# Nanobody recognition of a mixed polar and apolar surface on TsaE

A surface that mixes charged side chains, apolar groups and loop backbone poses a chemical problem: a binder must fit its shape while compensating the polar groups it strips of water. Here that surface belonged to the tRNA threonylcarbamoyladenosine biosynthesis protein TsaE from Flavobacteriales, and the binder was a nanobody. However plausible, the structures and binding effects described were computed, not measured.

Target sequence: MFFKYHLEEIKAAANYLDKNIQTSIVCFNGPMGSGKTTLISALCSKWNVKDLVSSPTFSIVNQYEILNKGSLFHFDFYRLNSIEEALDIGVEEYLDSGSICLIEWGERIKRLLPENINIVELILEENDFRTLKISHK

Starting nanobody: QLQLVESGGGLVQAGGSMRLSCAASGTISNYSVGWHRQAPGKQRELVAKILPWIITYDDSVKGRFTISRDNTKNTVYLQMNSLKVEDTAVYYCAAIRTTGGPETYWGQGTQVTVSS

Co-folded model of the target and the binder:
């Protein structure tokens, strides 16, 4: 399932994601600079998250409120030193909670990821285009 | 095996209201639940879904339709107001497991007919 978009069309990409995501755990894969955090921010904005969404710099996880409904967790495992570090912050409890988990660099915790997750791949294209691929693991 | 049974469909005049119900045979709290519809000669399309805390509506129904769920009754509802002839379709309830193994369940559908 594919969606091609220009960087200026990030809102359309977020709309496509919103309609096609089926699982509470969503991994965003792609190289540095592919626009994962920007896409997550746009999706969160569509979901009425009022806080400024940015990649967790030192905490590995940020928690946001979805306007009067519940919590959303944004993970970035880029700086993860070991899988034990993820276990120490209780990643398994977040993943089992049923809350929305948006995960960057999830390959760093591949052994902890359950089955039944959506994977969003961002593929860099020419002329500032991206191809967004959604799959169900 | 989760079973889904829709009810509440029928004939209604344009401008009217109708409420659909989807009864599940088991616990739905760990599912993404929603409604899809298929008009004659068209592909099945999303109408509304609940992904635990996130409610998504198709643009054509936003402001007119409201999805809700009651986890204690294992039931999903679709309140449809200001109905249009274009809303005529078979409406299907769906449940997609959000954690654990990949499972998708569909109901048999209920006909909604909006007459002018």
């Amino acid at each position: 399932m594919f969606f091609k978009y220009h960087l200026e069309e990030i809102k359309a990409a977020a709309n496509y994601l919103d309609k096609n995501i089926q699982t509470s755990i969503v991994c965003f894969n792609g190289p540095m600079g592919s626009g994962k955090t920007t896409l997550i921010s746009a999706l969160c904005s569509k979901w009425n998250v009022k806080d400024l969404v940015s990649s967790p710099t030192f905490s590995i996880v940020n928690q946001y409120e979805i306007l009067n409904k519940g919590s959303l967790f944004h993970f970035d495992f880029y700086r993860l030193n070991s899988i034990e570090e993820a276990l120490d912050i209780g990643v398994e409890e977040y993943l089992d909670s049923g809350s929305i988990c948006l995960i960057e660099w999830g390959e760093r915790i591949k052994r902890l990821l359950p089955e039944n997750i959506n994977i969003v791949e961002l593929i860099l294209e020419e002329n500032d285009f991206r191809t967004l691929k959604i799959s169900h693991k | 095996q989760l079973q889904l049974v829709e009810s509440g469909g029928g004939l209604v005049q344009a401008g009217g209201s109708m409420r659909l119900s989807c009864a599940a045979s088991g616990t739905i709290s760990n599912y993404s639940v929603g409604w899809h519809r298929q008009a004659p000669g068209k592909q099945r399309e999303l109408v509304a879904k609940i992904l635990p805390w996130i409610i998504t509506y198709d643009d054509s129904v936003k402001g007119r339709f409201t999805i809700s769920r009651d986890n204690t009754k294992n039931t999903v509802y679709l309140q449809m107001n200001s109905l249009k002839v274009e809303d005529t379709a078979v409406y299907y309830c769906a449940a997609i497991r959000t954690t654990g193994g990949p499972e998708t369940y569909w109901g048999q559908g209920t006909q909604v007919t909006v007459s002018s």

Numbering is sequential along each chain and follows no antibody scheme. Each candidate was made from and compared with the working design, the best-ranked sequence so far.

## 1. p.Ile54Lys

The binder's Ile54, in CDR2, lay against target Trp47, Ile66 and Ile100. Lysine ranked lower and was dropped. No reliable binding geometry emerged, plausibly because a charge was poorly accommodated on this apolar patch.

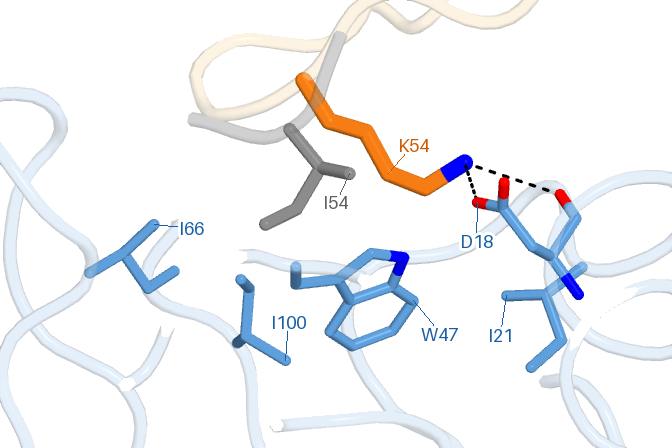
p.Ile54Lys, with the old side chain gray, the new one orange, and target residues including Trp47, Ile66 and Ile100 blue. Here and below, any dashes link polar atoms that lie close in one sampled model; the discussion ignores those that don't recur across predictions.

## 2. p.Thr98Leu

In CDR3, Thr98 grazed target Gln22, Thr23, Ser24 and Asn116. The mutation was computed to be neutral, and threonine stayed. Leucine only skimmed target Ser24, Gly98 and Asn116, apparently finding little surface to bury.

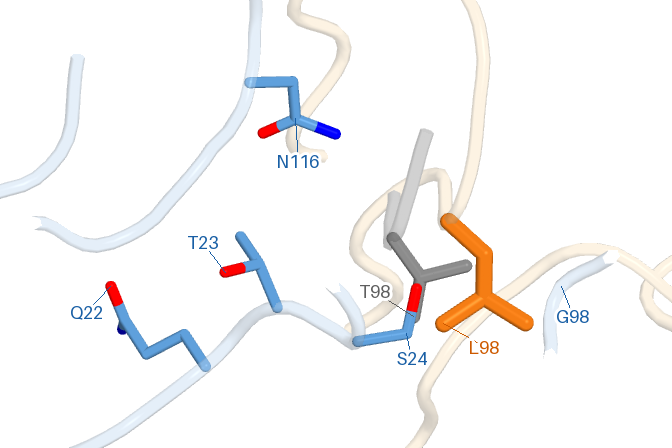
p.Thr98Leu beside target Gln22, Thr23, Ser24, Gly98 and Asn116.

## 3. p.Ser32Arg

Ser32 of CDR1 made marginal contact with target Gln22. Arginine was computed to be strongly unfavorable and was rejected. The nanobody could not be placed with confidence, suggesting that this position lacked room for a long, charged side chain.

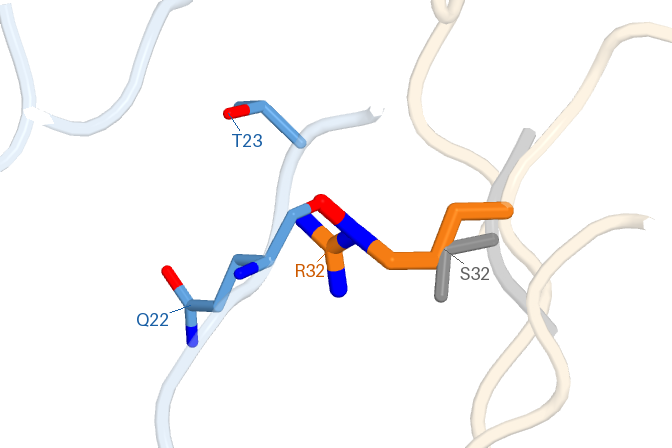
p.Ser32Arg with target Gln22 and Thr23.

## 4. p.Thr99Ser/p.Gly101Pro

Within CDR3, Thr99 lightly touched target Ser24, Leu95 and Asn116, while Gly101 brushed Asn116. This candidate ranked far higher and became the working design.

The new residues still made only glancing contacts. Elsewhere, binder Thr98 gained a backbone-to-backbone hydrogen bond with target Ser24, and framework Leu46 met target Lys19, while binder Leu51 and Trp53 lost packing on target Thr23 and Gly70, respectively. Proline may have stiffened the loop in a useful shape, but neither mutation was tested alone.

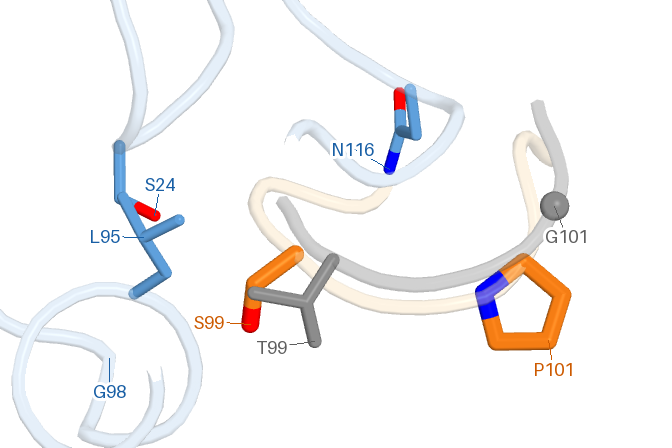
p.Thr99Ser/p.Gly101Pro with target Ser24, Leu95, Gly98 and Asn116.

## 5. p.Ser32Lys/p.Leu51Asp

The binder's Ser32 now hydrogen-bonded to target Gln22, and Leu51 of CDR2 grazed target Ile21 and Gln22. The pair was expected to reduce affinity greatly and was discarded. It gave no trustworthy complex. Crowding by lysine, the cost of desolvating aspartate, or both could have been responsible.

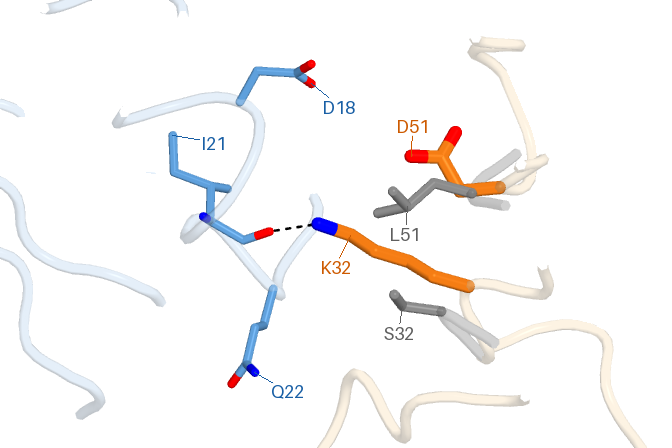
p.Ser32Lys/p.Leu51Asp near target Asp18, Ile21 and Gln22.

## 6. p.Ser32His

This mutation replaced the binder hydroxyl that bonded to target Gln22 with an imidazole ring. The candidate ranked lower, so serine remained.

His32 instead leaned on target Thr23, and binder Trp53 reached target Gly70 and Ser99, but CDR3 lost backbone hydrogen bonds to target Ser24 and Asn116. Together with the arginine result, this suggested that bulk here disturbed the nanobody's seating.

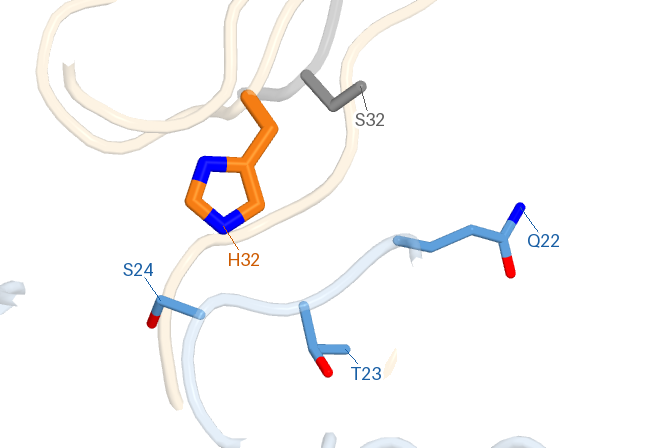
p.Ser32His with target Gln22, Thr23 and Ser24.

## 7. p.Thr56His

Thr56 of CDR2 hydrogen-bonded to target Asp18 and rested against both Asp18 and Lys19. Histidine ranked about level and was not adopted. It preserved the hydrogen bond and the Lys19 contact, which perhaps sufficed, although Lys19 lost its packing with binder Leu46 and its salt bridge with binder Asp58.

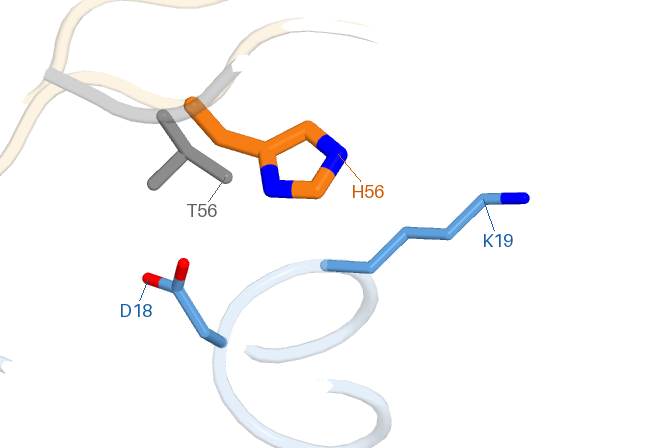
p.Thr56His beside target Asp18 and Lys19.

## 8. p.Trp53Phe/p.Ile96Val

Trp53 of CDR2 brushed target Lys69, and Ile96 of CDR3 lay on target Gln22. Predicted affinity was essentially unchanged, and neither mutation was kept. Phe53 grazed target Gly70 while Val96 maintained the Gln22 contact, so the smaller apolar residues seemed adequate substitutes.

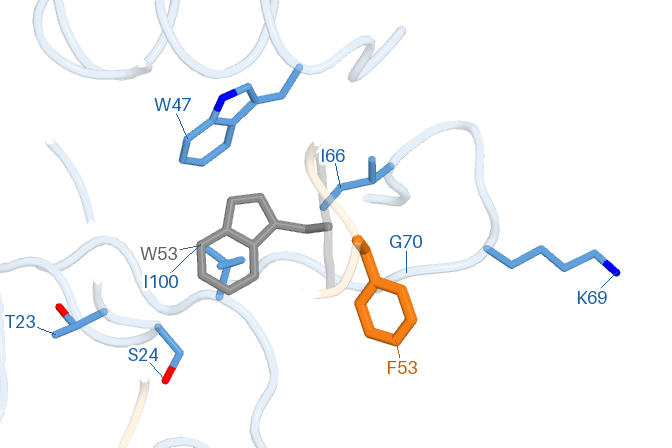
p.Trp53Phe among target residues including Trp47, Ile66, Lys69 and Gly70.

## 9. p.Pro102Ile

Pro102 of CDR3 sat against target Glu115 and Asn116. Isoleucine was expected to enhance affinity and entered the working design.

It packed against target Asn116 and Lys137, while the backbones of binder Ser99 and Pro101 gained hydrogen bonds to Asn116. Exchanging the constrained ring for a branched side chain may have let the loop settle around that asparagine.

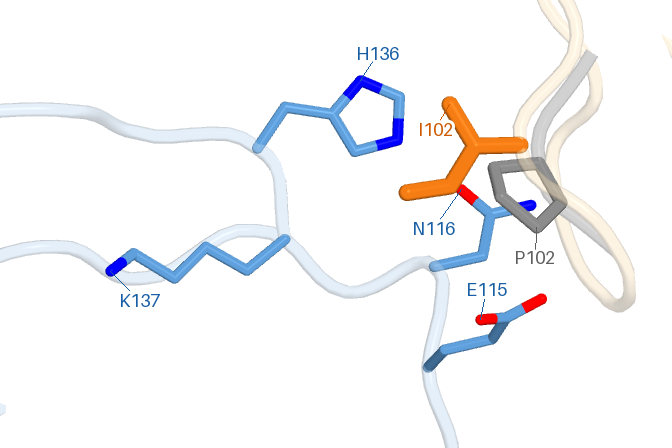
p.Pro102Ile with target Glu115, Asn116, His136 and Lys137.

## 10. p.Pro52Leu

In CDR2, Pro52 had only a slight contact with target Lys69. Leucine was computed to be favorable and was carried forward.

Binder Leu52 and Ile54 now both covered target Ile100, while Leu51 gained packing on target Ile21 and Trp53 on target Lys69. Better apolar contact probably outweighed the losses: binder Lys49 gave up its hydrogen bond to the target's Lys19 backbone, and Trp53 left target Thr23 and Ser24.

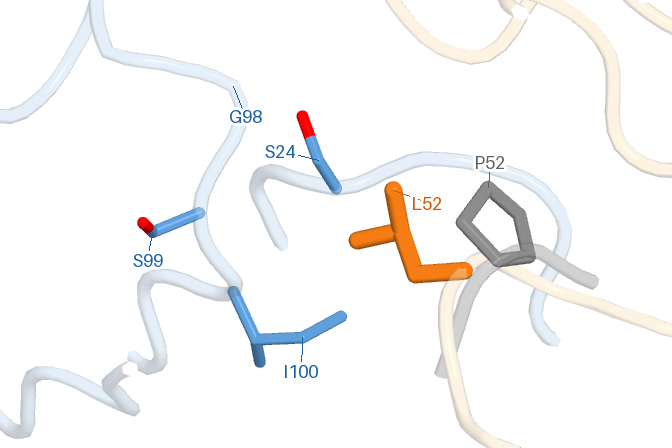
p.Pro52Leu near target Ser24, Gly98, Ser99 and Ile100.

## 11. p.Leu51Asp

The binder's Leu51 now nestled against target Ile21 and Gln22. Aspartate ranked far lower and was rejected. No dependable binding mode was found, consistent with the penalty for burying a carboxylate in place of a hydrocarbon. The same effect may have contributed in candidate 5.

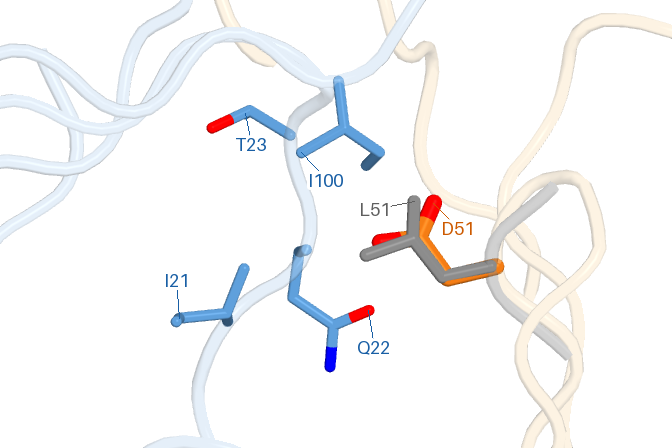
p.Leu51Asp laid onto the earlier design's pose, with target Ile21, Gln22, Thr23 and Ile100.

## 12. p.Trp53Tyr

The indole of binder Trp53 contacted target Trp47, Ile66 and Lys69. Tyrosine ranked about the same, leaving tryptophan in place.

Tyr53 lay against target Ile66, Lys69, Gly70 and Ile100 and hydrogen-bonded to the Ser71 backbone. Binder Leu52 and Ile54 also reached target Ser24 and Ile66, respectively. The added contacts brought no evident gain, suggesting that different aromatic rings served similarly here.

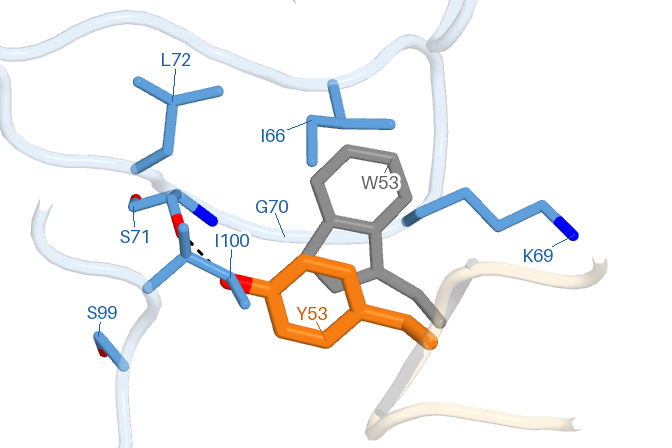
p.Trp53Tyr among target residues including Ile66, Lys69, Gly70, Ser71 and Ile100.

## 13. p.Pro101Gly/p.Ile102Gly

The backbone of binder Pro101 bonded to target Asn116, and Ile102 lay across target Asn116, His136 and Lys137. The double mutation was computed to be highly unfavorable and was discarded.

Gly101 merely grazed target Glu115 and Asn116, and Gly102 held no lasting contact. Packing shifted elsewhere, with binder Leu51 trading target Ile21 for Thr23. Lost side-chain contact and a floppier loop were likely causes, though their shares could not be separated.

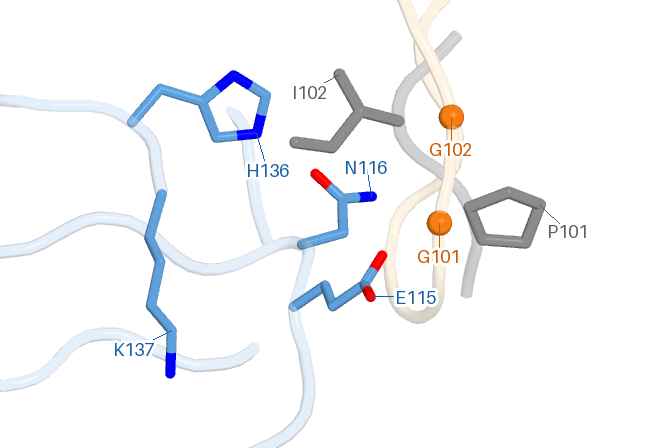
p.Pro101Gly/p.Ile102Gly with target Glu115, Asn116, His136 and Lys137.

## 14. p.Leu52Ala/p.Gly100Glu

Binder Leu52 rested on target Ile100, while the Gly100 backbone in CDR3 bonded to target Asn116. This candidate ranked far lower and was set aside.

Ala52 still reached Ile100, and Glu100 packed against target Pro114 and Glu115, bonding to the latter's backbone. Despite some gains in CDR2, binder Ser32, Thr98 and Pro101 lost their hydrogen bonds to target Gln22, Ser24 and Asn116, respectively. Glutamate may have displaced CDR3, but a cost from alanine could not be excluded.

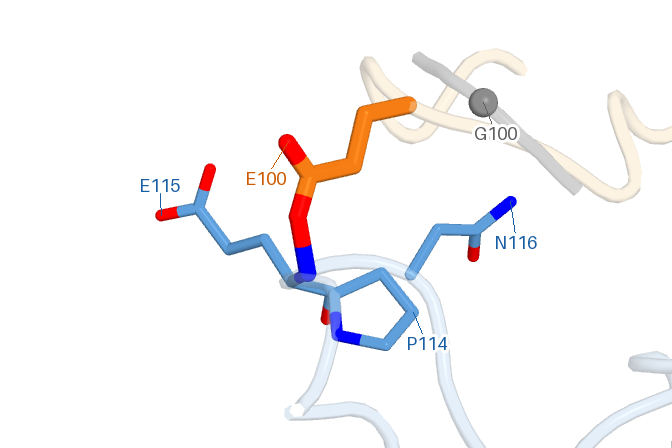
p.Gly100Glu beside target Pro114, Glu115 and Asn116.

## 15. p.Leu52Tyr/p.Thr56Asp

In CDR2, Leu52 contacted target Ile100, and Thr56 engaged target Asp18 and Lys19. Together the mutations were expected to reduce affinity sharply, and neither was retained. The complex could not be modelled convincingly. Tyrosine may have been too bulky, or the new aspartate may have repelled Asp18.

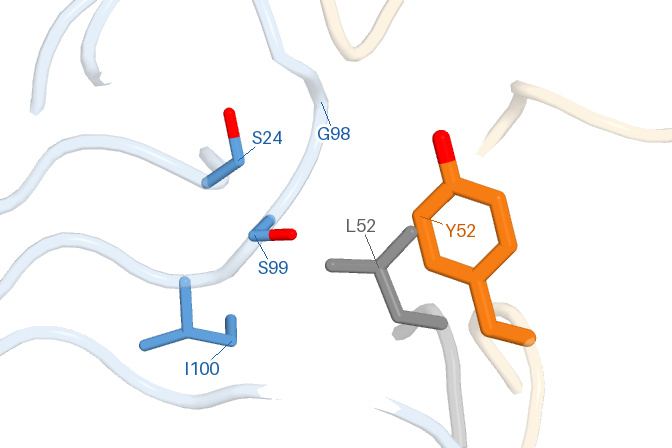
p.Leu52Tyr laid onto the earlier design's pose, with target Ser24, Gly98, Ser99 and Ile100.

## 16. p.Lys49Ile

Lys49 of CDR2 hydrogen-bonded to the target backbone at Asp18 and Ile21 and lay along target Lys19. Isoleucine was computed to be very unfavorable, so lysine stayed.

Ile49 made no persistent contact, and binder Ser32 lost its bond to target Gln22. The lysine ammonium group had probably capped carbonyls at the end of a target helix, which a hydrocarbon could not do.

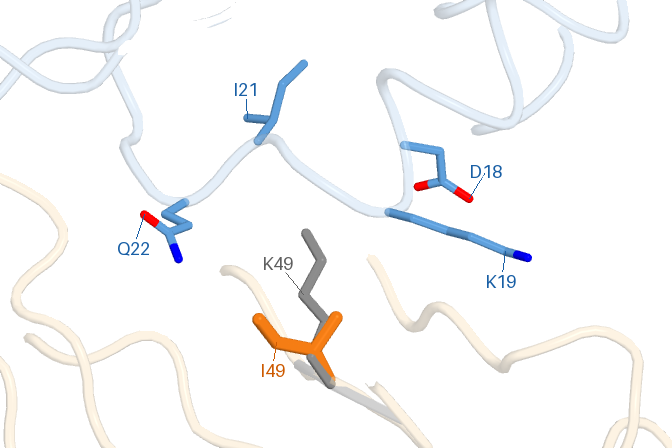
p.Lys49Ile with target Asp18, Lys19, Ile21 and Gln22.

## The resulting design and the site's preferences

Candidate 10 was the best overall, carrying p.Pro52Leu/p.Thr99Ser/p.Gly101Pro/p.Pro102Ile. It ranked far higher than the starting nanobody, and its interface was predicted with confidence.

Final nanobody: QLQLVESGGGLVQAGGSMRLSCAASGTISNYSVGWHRQAPGKQRELVAKILLWIITYDDSVKGRFTISRDNTKNTVYLQMNSLKVEDTAVYYCAAIRTSGPIETYWGQGTQVTVSS

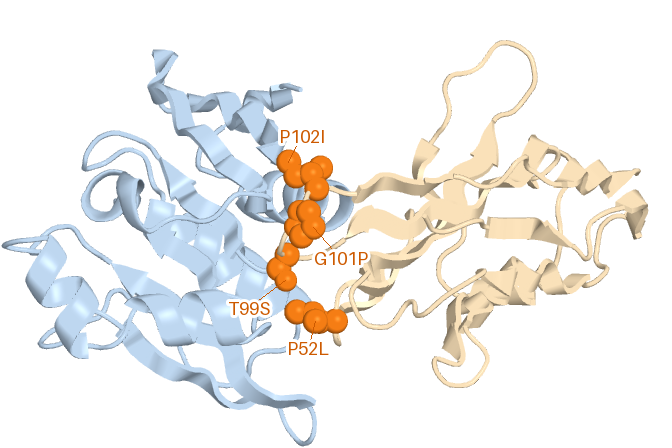
The whole final complex, with the target pale blue, the binder pale orange and side chains differing from the start as orange spheres.

In CDR2, the predictions favored aliphatic residues at 51, 52 and 54, covering target Ile21, Trp47 and Ile100, and accepted each aromatic ring tried at 53. Around these, they favored Lys49 as a donor to the target backbone and a hydrogen-bond partner for target Asp18 at 56, either threonine or histidine. In CDR1, they preferred the small Ser32 facing target Gln22.

In CDR3, they favored a loop that offered its backbone to target Ser24 and Asn116, as it did with Ser99, Gly100 and Pro101, followed by an apolar Ile102 against target His136 and Lys137.

The predictions argued against bulk at binder position 32, loss of the donor at 49, and charge at 51 or 54. On the less certain evidence of paired mutations, they also disfavored alanine or tyrosine at 52, acidic residues at 56 or 100, and glycines at 101 and 102.